# Swapping side chains in a nanobody against a PTS EIIB subunit

The target is the PTS transporter subunit EIIB from Glaesserella parasuis.

Target sequence: MAPKIITALGGAENIEYLDFCLTRLRVQLKSKDKIDRKGLKAFGAAEVVQIVENNVHVIFGTKSESYANAINAILKKYLECLN

Starting nanobody, numbered sequentially along the chain: QVQLQESGGGLVAAGGSLRLSCAASGNVSILINMGWYRQAPGKERELVASISIYGRTNYADSVKGRFTISRDNAKNTVYLAMASLKPEDTAVYYCAASENFIRRGFGDPDESFDYWGQGTQVTVSS

Here is the predicted structure of the unmutated complex.
């Protein structure tokens, strides 16, 4: 699921940093214009909320922490492969 | 295990400038976030500036326009250019780094950084 979420967020290089709370995955993006909102909803997001300066909240509910951790692991592997 | 080593601190007159450097060594993978914190005697440690691997910066309001954070990803080194220094900037400055895209608390809590330097003293005389 995390690879699909990364693609819907505009790909690995579009994601600058992550956070989460009990209800939301919170993502700092380079460009919010690369988001696939339909894809995120199909992957279980109740809503996608656009904040200021390309900060986006994806309402995954209780899965938000596990998704943040999985996305983090994939992004780190992506950077390691670019070496 | 990553070690962070600060350098560039010292005594400077008010209105002066300093440039801090912090180099990471040891078993370094990829440092996603790097930053500078400071702690004055009797005060809590506070974020001064942070910078992501992609160059996004954040600054404390008290230093905006006077301090500039930058990094050299090839050297695993972060810099803090400090200008227009005030006596209130007197503190021990700590380098911090994370190998993690997760950044809790947006700069206030220490939970966002895995590695910390020993600190370098900056003293601004009036």
């Amino acid at each position: 699921m995390a690879p699909k979420i990364i693609t819907a967020l505009g790909g690995a290089e579009n994601i600058e940093y992550l956070d989460f709370c009990l209800t939301r995955l919170r993502v700092q993006l380079k460009s919010k214009d690369k988001i696939d909102r339909k894809g995120l909803k199909a992957f279980g997001a109740a809503e996608v909320v656009q904040i200021v300066e390309n900060n986006v909240h994806v309402i995954f509910g209780t899965k938000s922490e596990s998704y943040a951790n999985a996305i983090n692991a994939i992004l780190k592997k992506y950077l390691e492969c670019l070496n | 295990q990553v070690q962070l080593q600060e350098s560039g601190g010292g005594l400077v007159a008010a209105g002066g400038s300093l440039r801090l450097s912090c180099a990471a060594s040891g078993n370094v993978s990829i440092l996603i976030n790097m930053g500078w914190y400071r702690q004055a005697p009797g005060k809590e440690r506070e974020l001064v500036a942070s910078i992501s691997i992609y160059g996004r910066t954040n600054y404390a309001d008290s230093v905006k326009g006077r301090f500039t954070i930058s990094r050299d990803n090839a050297k695993n080194t972060v810099y803090l250019a400090m200008a227009s220094l005030k006596p209130e900037d007197t503190a021990v400055y700590y380098c911090a780094a994370s190998e993690n895209f997760i950044r809790r608390g947006f700069g206030d809590p220490d939970e966002s950084f895995d590695y910390w330097g020993q600190g370098t003293q900056v003293t601004v005389s009036s």

Every structure and binding effect described here is computed rather than measured.

## 1. Binder positions 29 and 56

Should the binder carry p.Ser29Asn and p.Arg56Lys, its predicted affinity holds about steady, so the starting sequence remains the best design so far. In CDR1, Asn29 hydrogen-bonds to target Glu80, which serine only grazes. In CDR2, Lys56 keeps arginine's salt bridge to target Glu16 but gives up packing against Tyr17 and Gln28. Gains and losses may cancel, with the positive charge preserving the essential pairing.

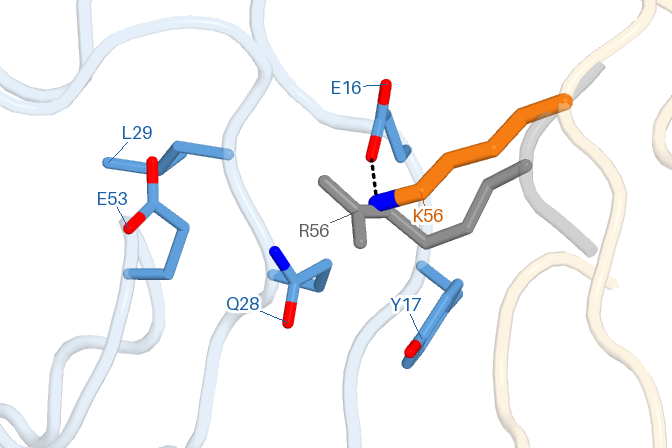
The p.Arg56Lys swap near target Glu16, Tyr17 and Gln28, with the old side chain gray, the new one orange and target residues blue. Throughout, dashed lines are the polar contacts of just the one model drawn; the text goes by what most predictions agree on, which may be fewer bonds.

## 2. Binder positions 30, 56 and 102

For p.Ile30Leu, p.Arg56Met and p.Ile102Val, the predicted outcome is a loss of affinity. The variant cannot be placed reliably, so only the old contacts can guide us. Ile30 rests on target Leu79 and Glu80, while Ile102, in CDR3, nestles among target Leu18, Phe20, Ala68, Asn69 and Asn72. Valine may underfill that space, and methionine cannot form a salt bridge with target Glu16.

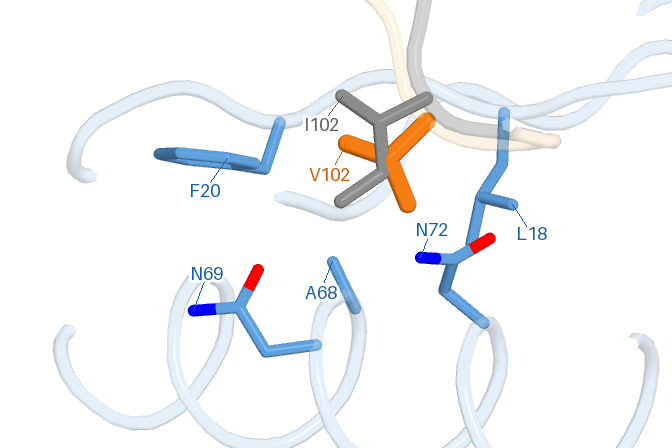
The p.Ile102Val swap among target Leu18, Phe20, Ala68, Asn69 and Asn72.

## 3. Binder positions 53 and 101

Given p.Ile53Trp and p.Phe101Leu, the model expects diminished binding, with an uncertain pose. Phe101 packs against target Leu18, Leu75, Lys76 and Leu79, and its backbone hydrogen-bonds to Leu18 and Asn72. Leucine is hydrophobic too, but may cover this patch less fully than a ring. Tryptophan also adds considerable bulk where Ile53 just brushes target Leu79.

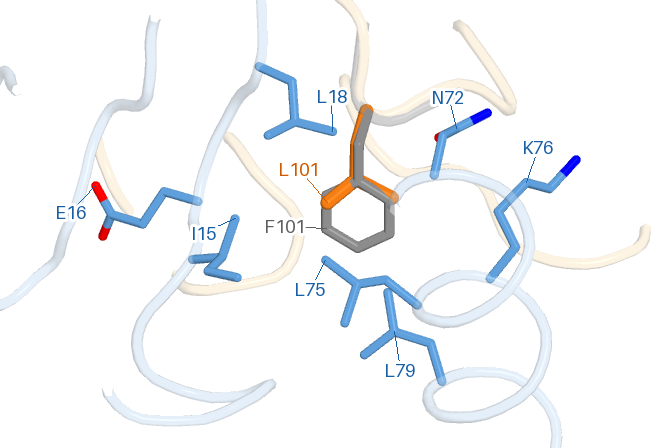
The p.Phe101Leu swap beside target Leu18, Leu75, Lys76 and Leu79.

## 4. Binder positions 54, 99 and 101

In silico, the p.Tyr54Arg, p.Glu99Asp and p.Phe101Tyr variant's affinity is on par with the best design so far, which stays. Tyr54 lies against target Glu16 and Lys30; Arg54 lies against Glu13 and Glu16, forming a salt bridge with Glu13. Meanwhile, binder Arg56 loses its own bridge, perhaps offsetting that gain. Asp99 and Tyr101 reproduce their predecessors' contacts, including the backbone hydrogen bond from position 99 to target Lys76.

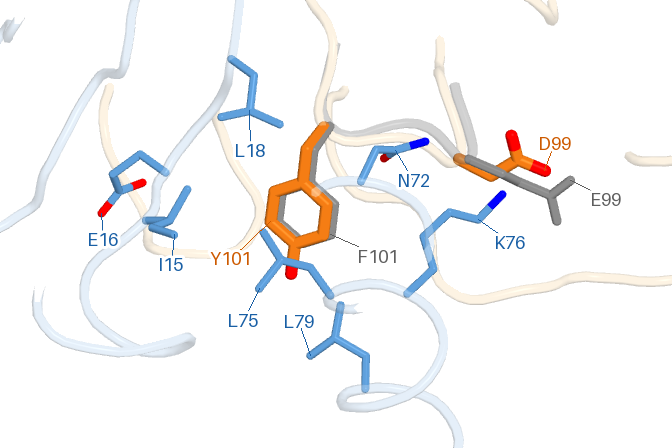
The p.Phe101Tyr and p.Glu99Asp swaps near target Leu18, Leu75, Lys76 and Leu79.

## 5. Binder positions 29 and 54

The p.Ser29Thr and p.Tyr54Ser variant is predicted to bind the target worse. No dependable pose emerges. Threonine is a modest change at the edge of the interface, whereas serine removes the ring that meets target Glu16 and Lys30. Lost reach at binder position 54 is a plausible, though unproven, cause.

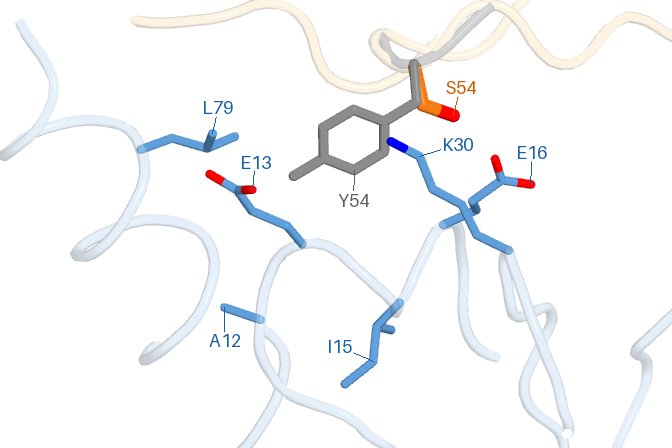
The p.Tyr54Ser swap laid onto the earlier design's pose, near target Glu13, Glu16 and Lys30.

## 6. Binder positions 54, 58 and 101

With p.Tyr54Pro, p.Asn58Gly and p.Phe101Ile, the modelled grip is far looser than before, and the binder's placement is unclear. Two aromatic contacts are altered at once. Proline also restricts the CDR2 backbone, while glycine frees it where Asn58 skims target Tyr17. Any of these could disturb the fit.

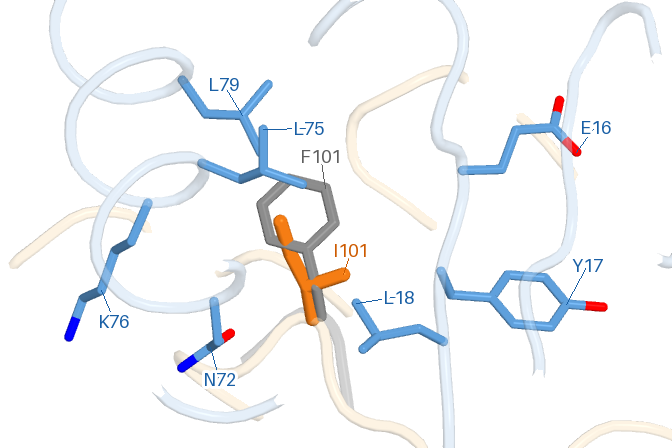
The p.Phe101Ile swap beside target Leu18, Leu75, Lys76 and Leu79.

## 7. Binder positions 29, 54 and 56

Should the binder carry p.Ser29Thr, p.Tyr54Gly and p.Arg56Gln, its predicted affinity falls. Without a trustworthy pose, we can only infer why. Glycine leaves no side chain to pack with, and glutamine can hydrogen-bond but has no charge, so both of these CDR2 contacts with target Glu16 probably suffer.

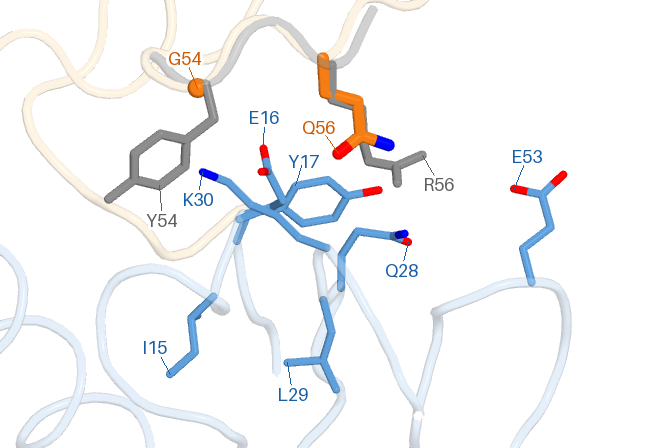
The p.Arg56Gln and p.Tyr54Gly swaps near target Glu16, Tyr17, Gln28 and Lys30.

## 8. Binder positions 53, 100 and 101

For p.Ile53Leu, p.Asn100Gln and p.Phe101Gln, the prediction is a large loss of affinity, with no settled pose. Gln101 would bring a polar amide to the target's leucine-rich patch, where its hydrogen-bonding needs are hard to satisfy. Lengthening Asn100 might also upset its hydrogen bond to target Asn72.

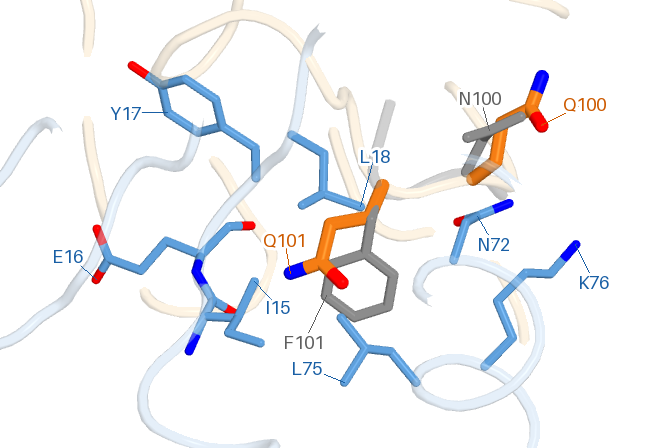
The p.Phe101Gln and p.Asn100Gln swaps laid onto the earlier design's pose, near target Leu18, Asn72 and Leu75.

## 9. Binder positions 100 and 102

Given p.Asn100Arg and p.Ile102Thr, the model expects greatly diminished binding and cannot place the binder with confidence. Arginine replaces a compact partner for target Asn72 with a long, positive one, possibly unwelcome near target Lys76. Threonine branches like isoleucine but offers less hydrophobic surface to target Leu18 and Ala68.

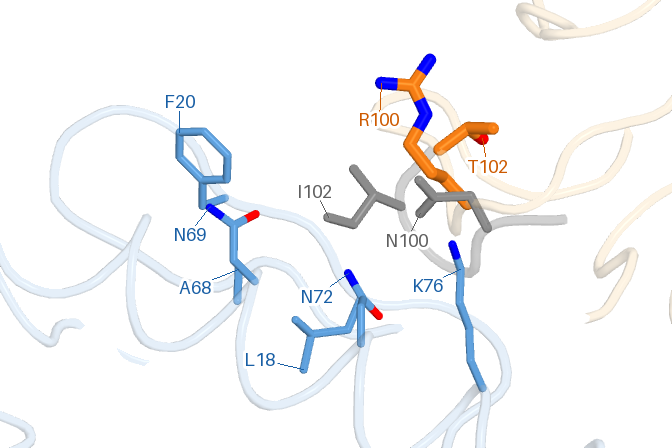
The p.Ile102Thr and p.Asn100Arg swaps near target Leu18, Ala68, Asn72 and Lys76.

## 10. Binder positions 30, 56 and 106

In silico, affinity declines sharply with p.Ile30Gly, p.Arg56Asn and p.Phe106Tyr, and the pose is unreliable. Glycine removes the side chain resting on target Leu79, and asparagine removes the charge facing target Glu16. Phe106 has only slight contact with target Asp19 and Arg26, so its added hydroxyl seems a less likely cause.

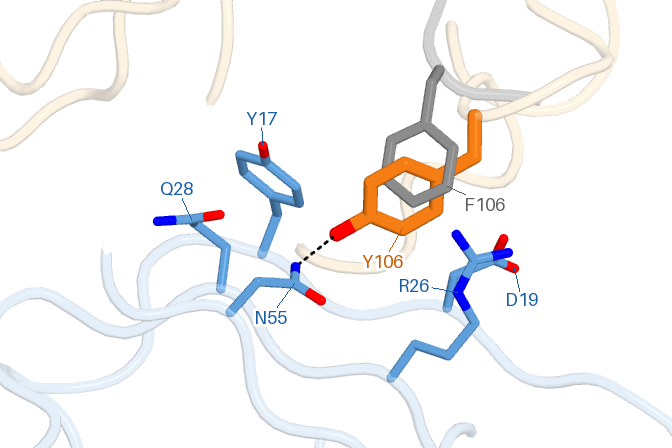
The p.Phe106Tyr swap near target Tyr17, Asp19 and Arg26.

## 11. Binder positions 99 and 108

The p.Glu99Asp and p.Asp108Gly variant is predicted to bind better, and it becomes the best design so far. The contacts do not explain the gain. Asp99 keeps the backbone hydrogen bond to target Lys76, and position 108 has no lasting target contact before or after. Binder Tyr54 even loses target Lys30, and binder Ile102 loses target Phe20. A change in CDR3's shape or charge may be responsible.

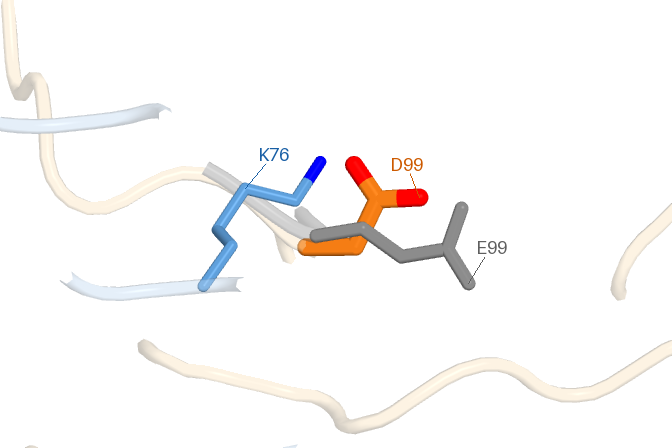
The p.Glu99Asp swap beside target Lys76.

## 12. Binder positions 32, 52 and 54

With p.Ile32Val, p.Ser52Thr and p.Tyr54Gln, the modelled grip is looser than before. In the best design so far, Tyr54 spreads across target Glu13, Ile15, Glu16 and Leu79. Gln54 trades this for a hydrogen bond to the target's Glu13 backbone and packing on Lys30. Thr52 loses serine's hydrogen bond to target Glu16, and Val32 no longer brushes target Leu79. New CDR3 contacts with target Phe20 and Arg26 apparently fail to compensate.

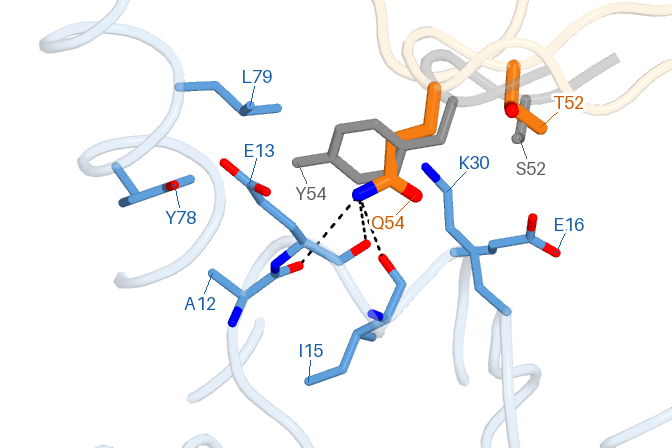
The p.Tyr54Gln and p.Ser52Thr swaps near target Glu13, Ile15, Glu16 and Lys30.

## 13. Binder positions 30, 33 and 102

Should the binder carry p.Ile30Leu, p.Asn33Asp and p.Ile102Thr, its predicted affinity falls steeply, leaving no convincing pose. Asn33 lightly touches target Glu16 and Tyr17, so aspartate could bring two negative charges together. Leu30 reshapes the contact with target Leu79, and Thr102 again puts a smaller, polar group into isoleucine's niche.

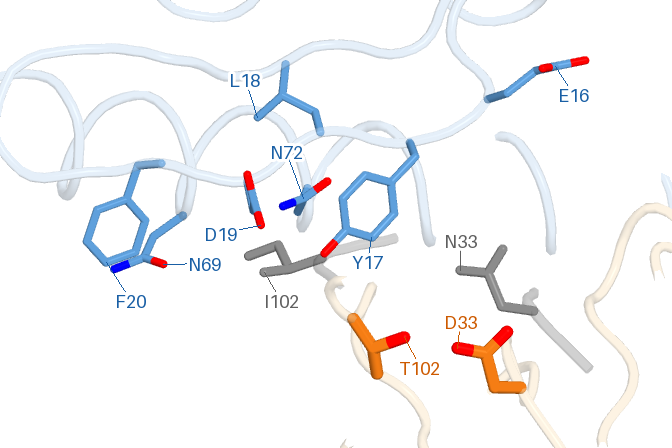
The p.Ile102Thr and p.Asn33Asp swaps near target Glu16, Tyr17, Leu18 and Asn72.

## 14. Binder positions 30, 54 and 101

For p.Ile30Asn, p.Tyr54Lys and p.Phe101Trp, the predicted outcome is a large loss of affinity. The pose is again uncertain. Asparagine is a poor chemical match for target Leu79, and tryptophan may be too large for phenylalanine's place. Lys54 could in principle pair with target Glu13, but its effect cannot be separated from the others.

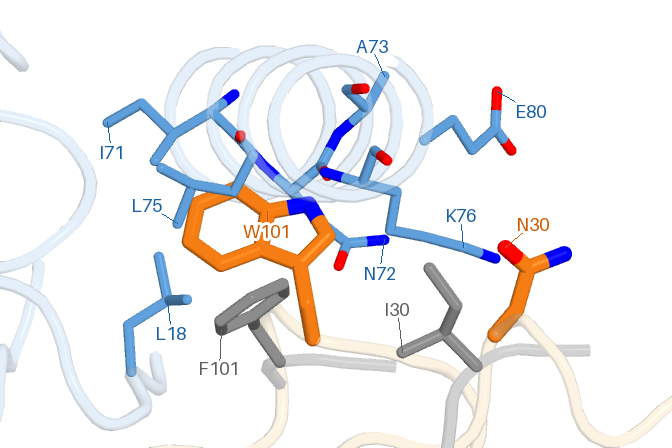
The p.Phe101Trp and p.Ile30Asn swaps laid onto the earlier design's pose, near target Leu18, Leu75, Lys76 and Glu80.

## 15. Binder positions 33, 54 and 100

Given p.Asn33Leu, p.Tyr54Arg and p.Asn100Ser, the model expects improved binding, and all three swaps join the best design so far. In place of tyrosine's broad packing, Arg54 forms a salt bridge with target Glu13 and hydrogen bonds to the target backbone at Ala12 and Ile15. Its guanidinium group suits this job, carrying both a charge and several donors.

Ser100 keeps the hydrogen bond to target Asn72, Leu33 makes no persistent contact, and binder Arg104 loses target Asp19 and Phe20. Arg54 is an appealing explanation, but it is not tested alone, and design 4 includes it without a gain.

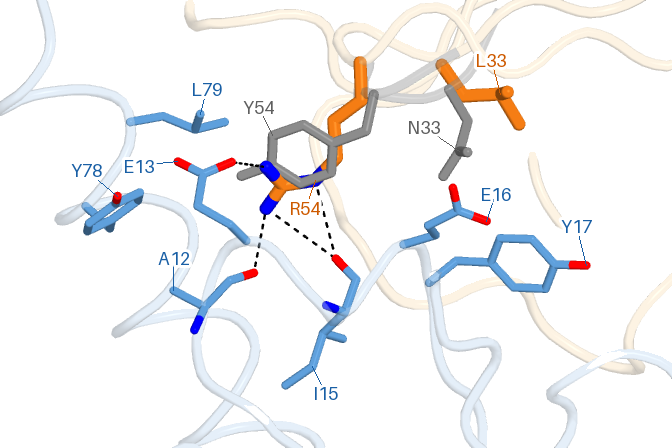
The p.Tyr54Arg and p.Asn33Leu swaps near target Ala12, Glu13, Ile15 and Glu16.

## 16. Binder positions 53, 101 and 103

In silico, the p.Ile53Phe, p.Phe101Tyr and p.Arg103Ser variant's affinity drops far below that of the best design so far. Locally, little looks amiss. Phe53 packs against target Leu79 and Asn83, Tyr101 keeps phenylalanine's contacts, and Ser103 retains arginine's packing on target Tyr17 and backbone pairing with Leu18. However, unchanged binder Arg54 loses its salt bridge and both hydrogen bonds, perhaps displaced by its bulkier neighbour.

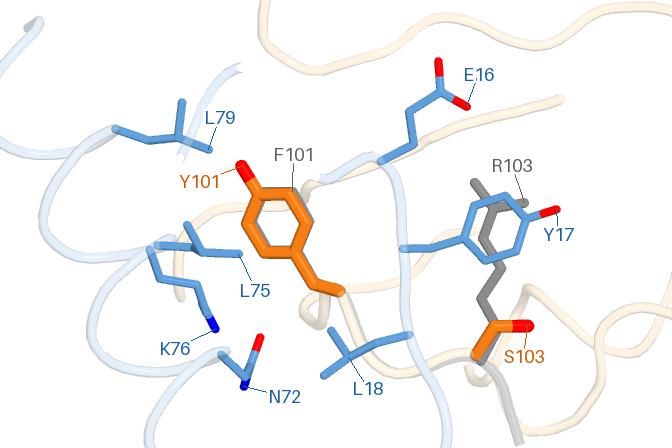
The p.Phe101Tyr and p.Arg103Ser swaps near target Tyr17, Leu18, Leu75 and Leu79.

## 17. Binder positions 100 and 101

The p.Ser100Asn and p.Phe101Tyr variant is predicted to bind much worse. Asn100 still hydrogen-bonds to target Asn72, and Tyr101 keeps the old contacts while adding target Glu16, so the contacts offer no clear explanation. Partly burying a hydroxyl could be costly, but the same pair of residues is tolerated in design 4, against an earlier baseline. Any penalty may depend on context.

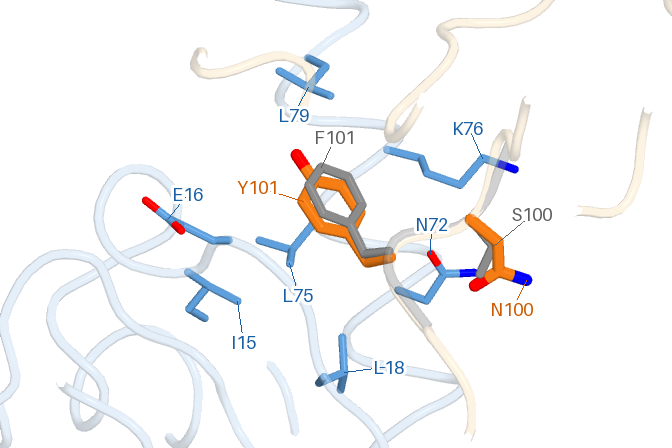
The p.Phe101Tyr and p.Ser100Asn swaps near target Glu16, Leu18, Asn72 and Leu75.

## 18. Binder positions 110, 112 and 113

With p.Asp110Glu, p.Ser112Asp and p.Phe113Tyr, the modelled grip is tighter than before, and the swaps are kept. None of these CDR3 positions holds a steady target contact, before or after. Binder Arg56 actually loses target Gln28, and binder Phe106 loses target Leu18 and Asp19. The benefit is unexplained, though the swaps might support the loop's binding shape.

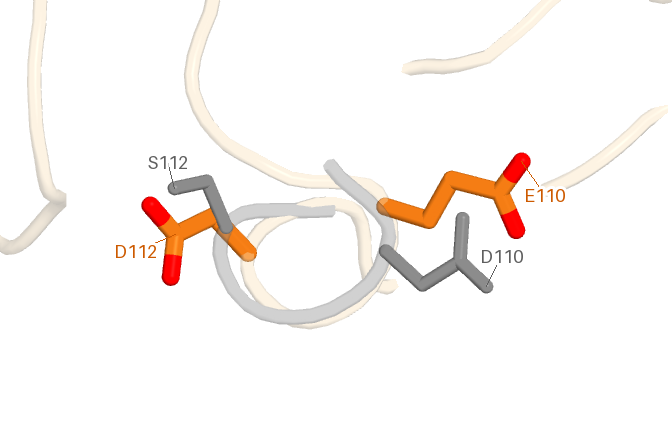
The p.Asp110Glu and p.Ser112Asp swaps, with no target residue close enough to be drawn.

## What the predictions favor

Design 18 is the best overall, with a confidently modelled interface and far better predicted binding than the start. It carries p.Asn33Leu, p.Tyr54Arg, p.Glu99Asp, p.Asn100Ser, p.Asp108Gly, p.Asp110Glu, p.Ser112Asp and p.Phe113Tyr.

Final sequence: QVQLQESGGGLVAAGGSLRLSCAASGNVSILILMGWYRQAPGKERELVASISIRGRTNYADSVKGRFTISRDNAKNTVYLAMASLKPEDTAVYYCAASDSFIRRGFGGPEEDYDYWGQGTQVTVSS

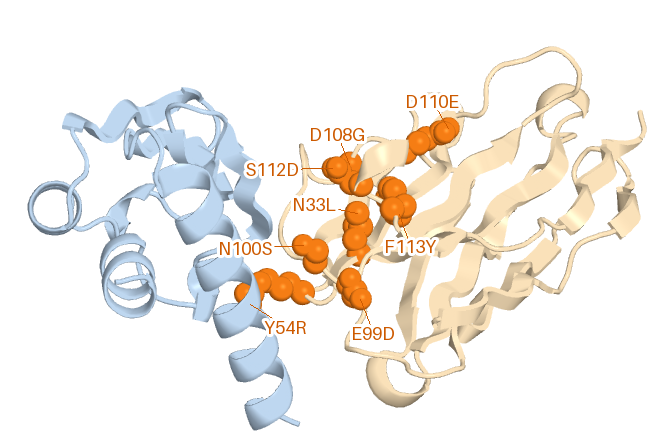
The whole final complex, with the target pale blue, the binder pale orange and side chains that differ from the start as orange spheres.

Because the swaps come in groups, each preference is an inference. At the centre, the predictions favor binder Phe101 against target Leu75, Lys76 and Leu79, and binder Ile102 against target Leu18, Ala68, Asn69 and Asn72. The binder backbone at 101 and 103 pairs with the target strand at Leu18, and binder Asp99 makes a backbone hydrogen bond to target Lys76. Binder Ile30 and Ile53 add hydrophobic cover over target Leu79, while binder Arg103 and Phe106 rest on target Tyr17.

The target's acidic residues favor long, positive partners: binder Arg54 for Glu13 and the nearby backbone, binder Arg56 (or possibly lysine) for Glu16, and binder Arg104 for Asp19. That last bridge is present in the final model, although it brings Arg104 near the like charge of target Arg26.

The predictions argue against neutral residues at binder position 56, short ones at 54, long ones at 100, bulky aromatics at 53, and replacing Ile30, Phe101 or Ile102; even tyrosine at 101 never accompanies a gain. They favor preserving this core while exploring the later part of CDR3, where swaps away from the target accompany better predicted binding.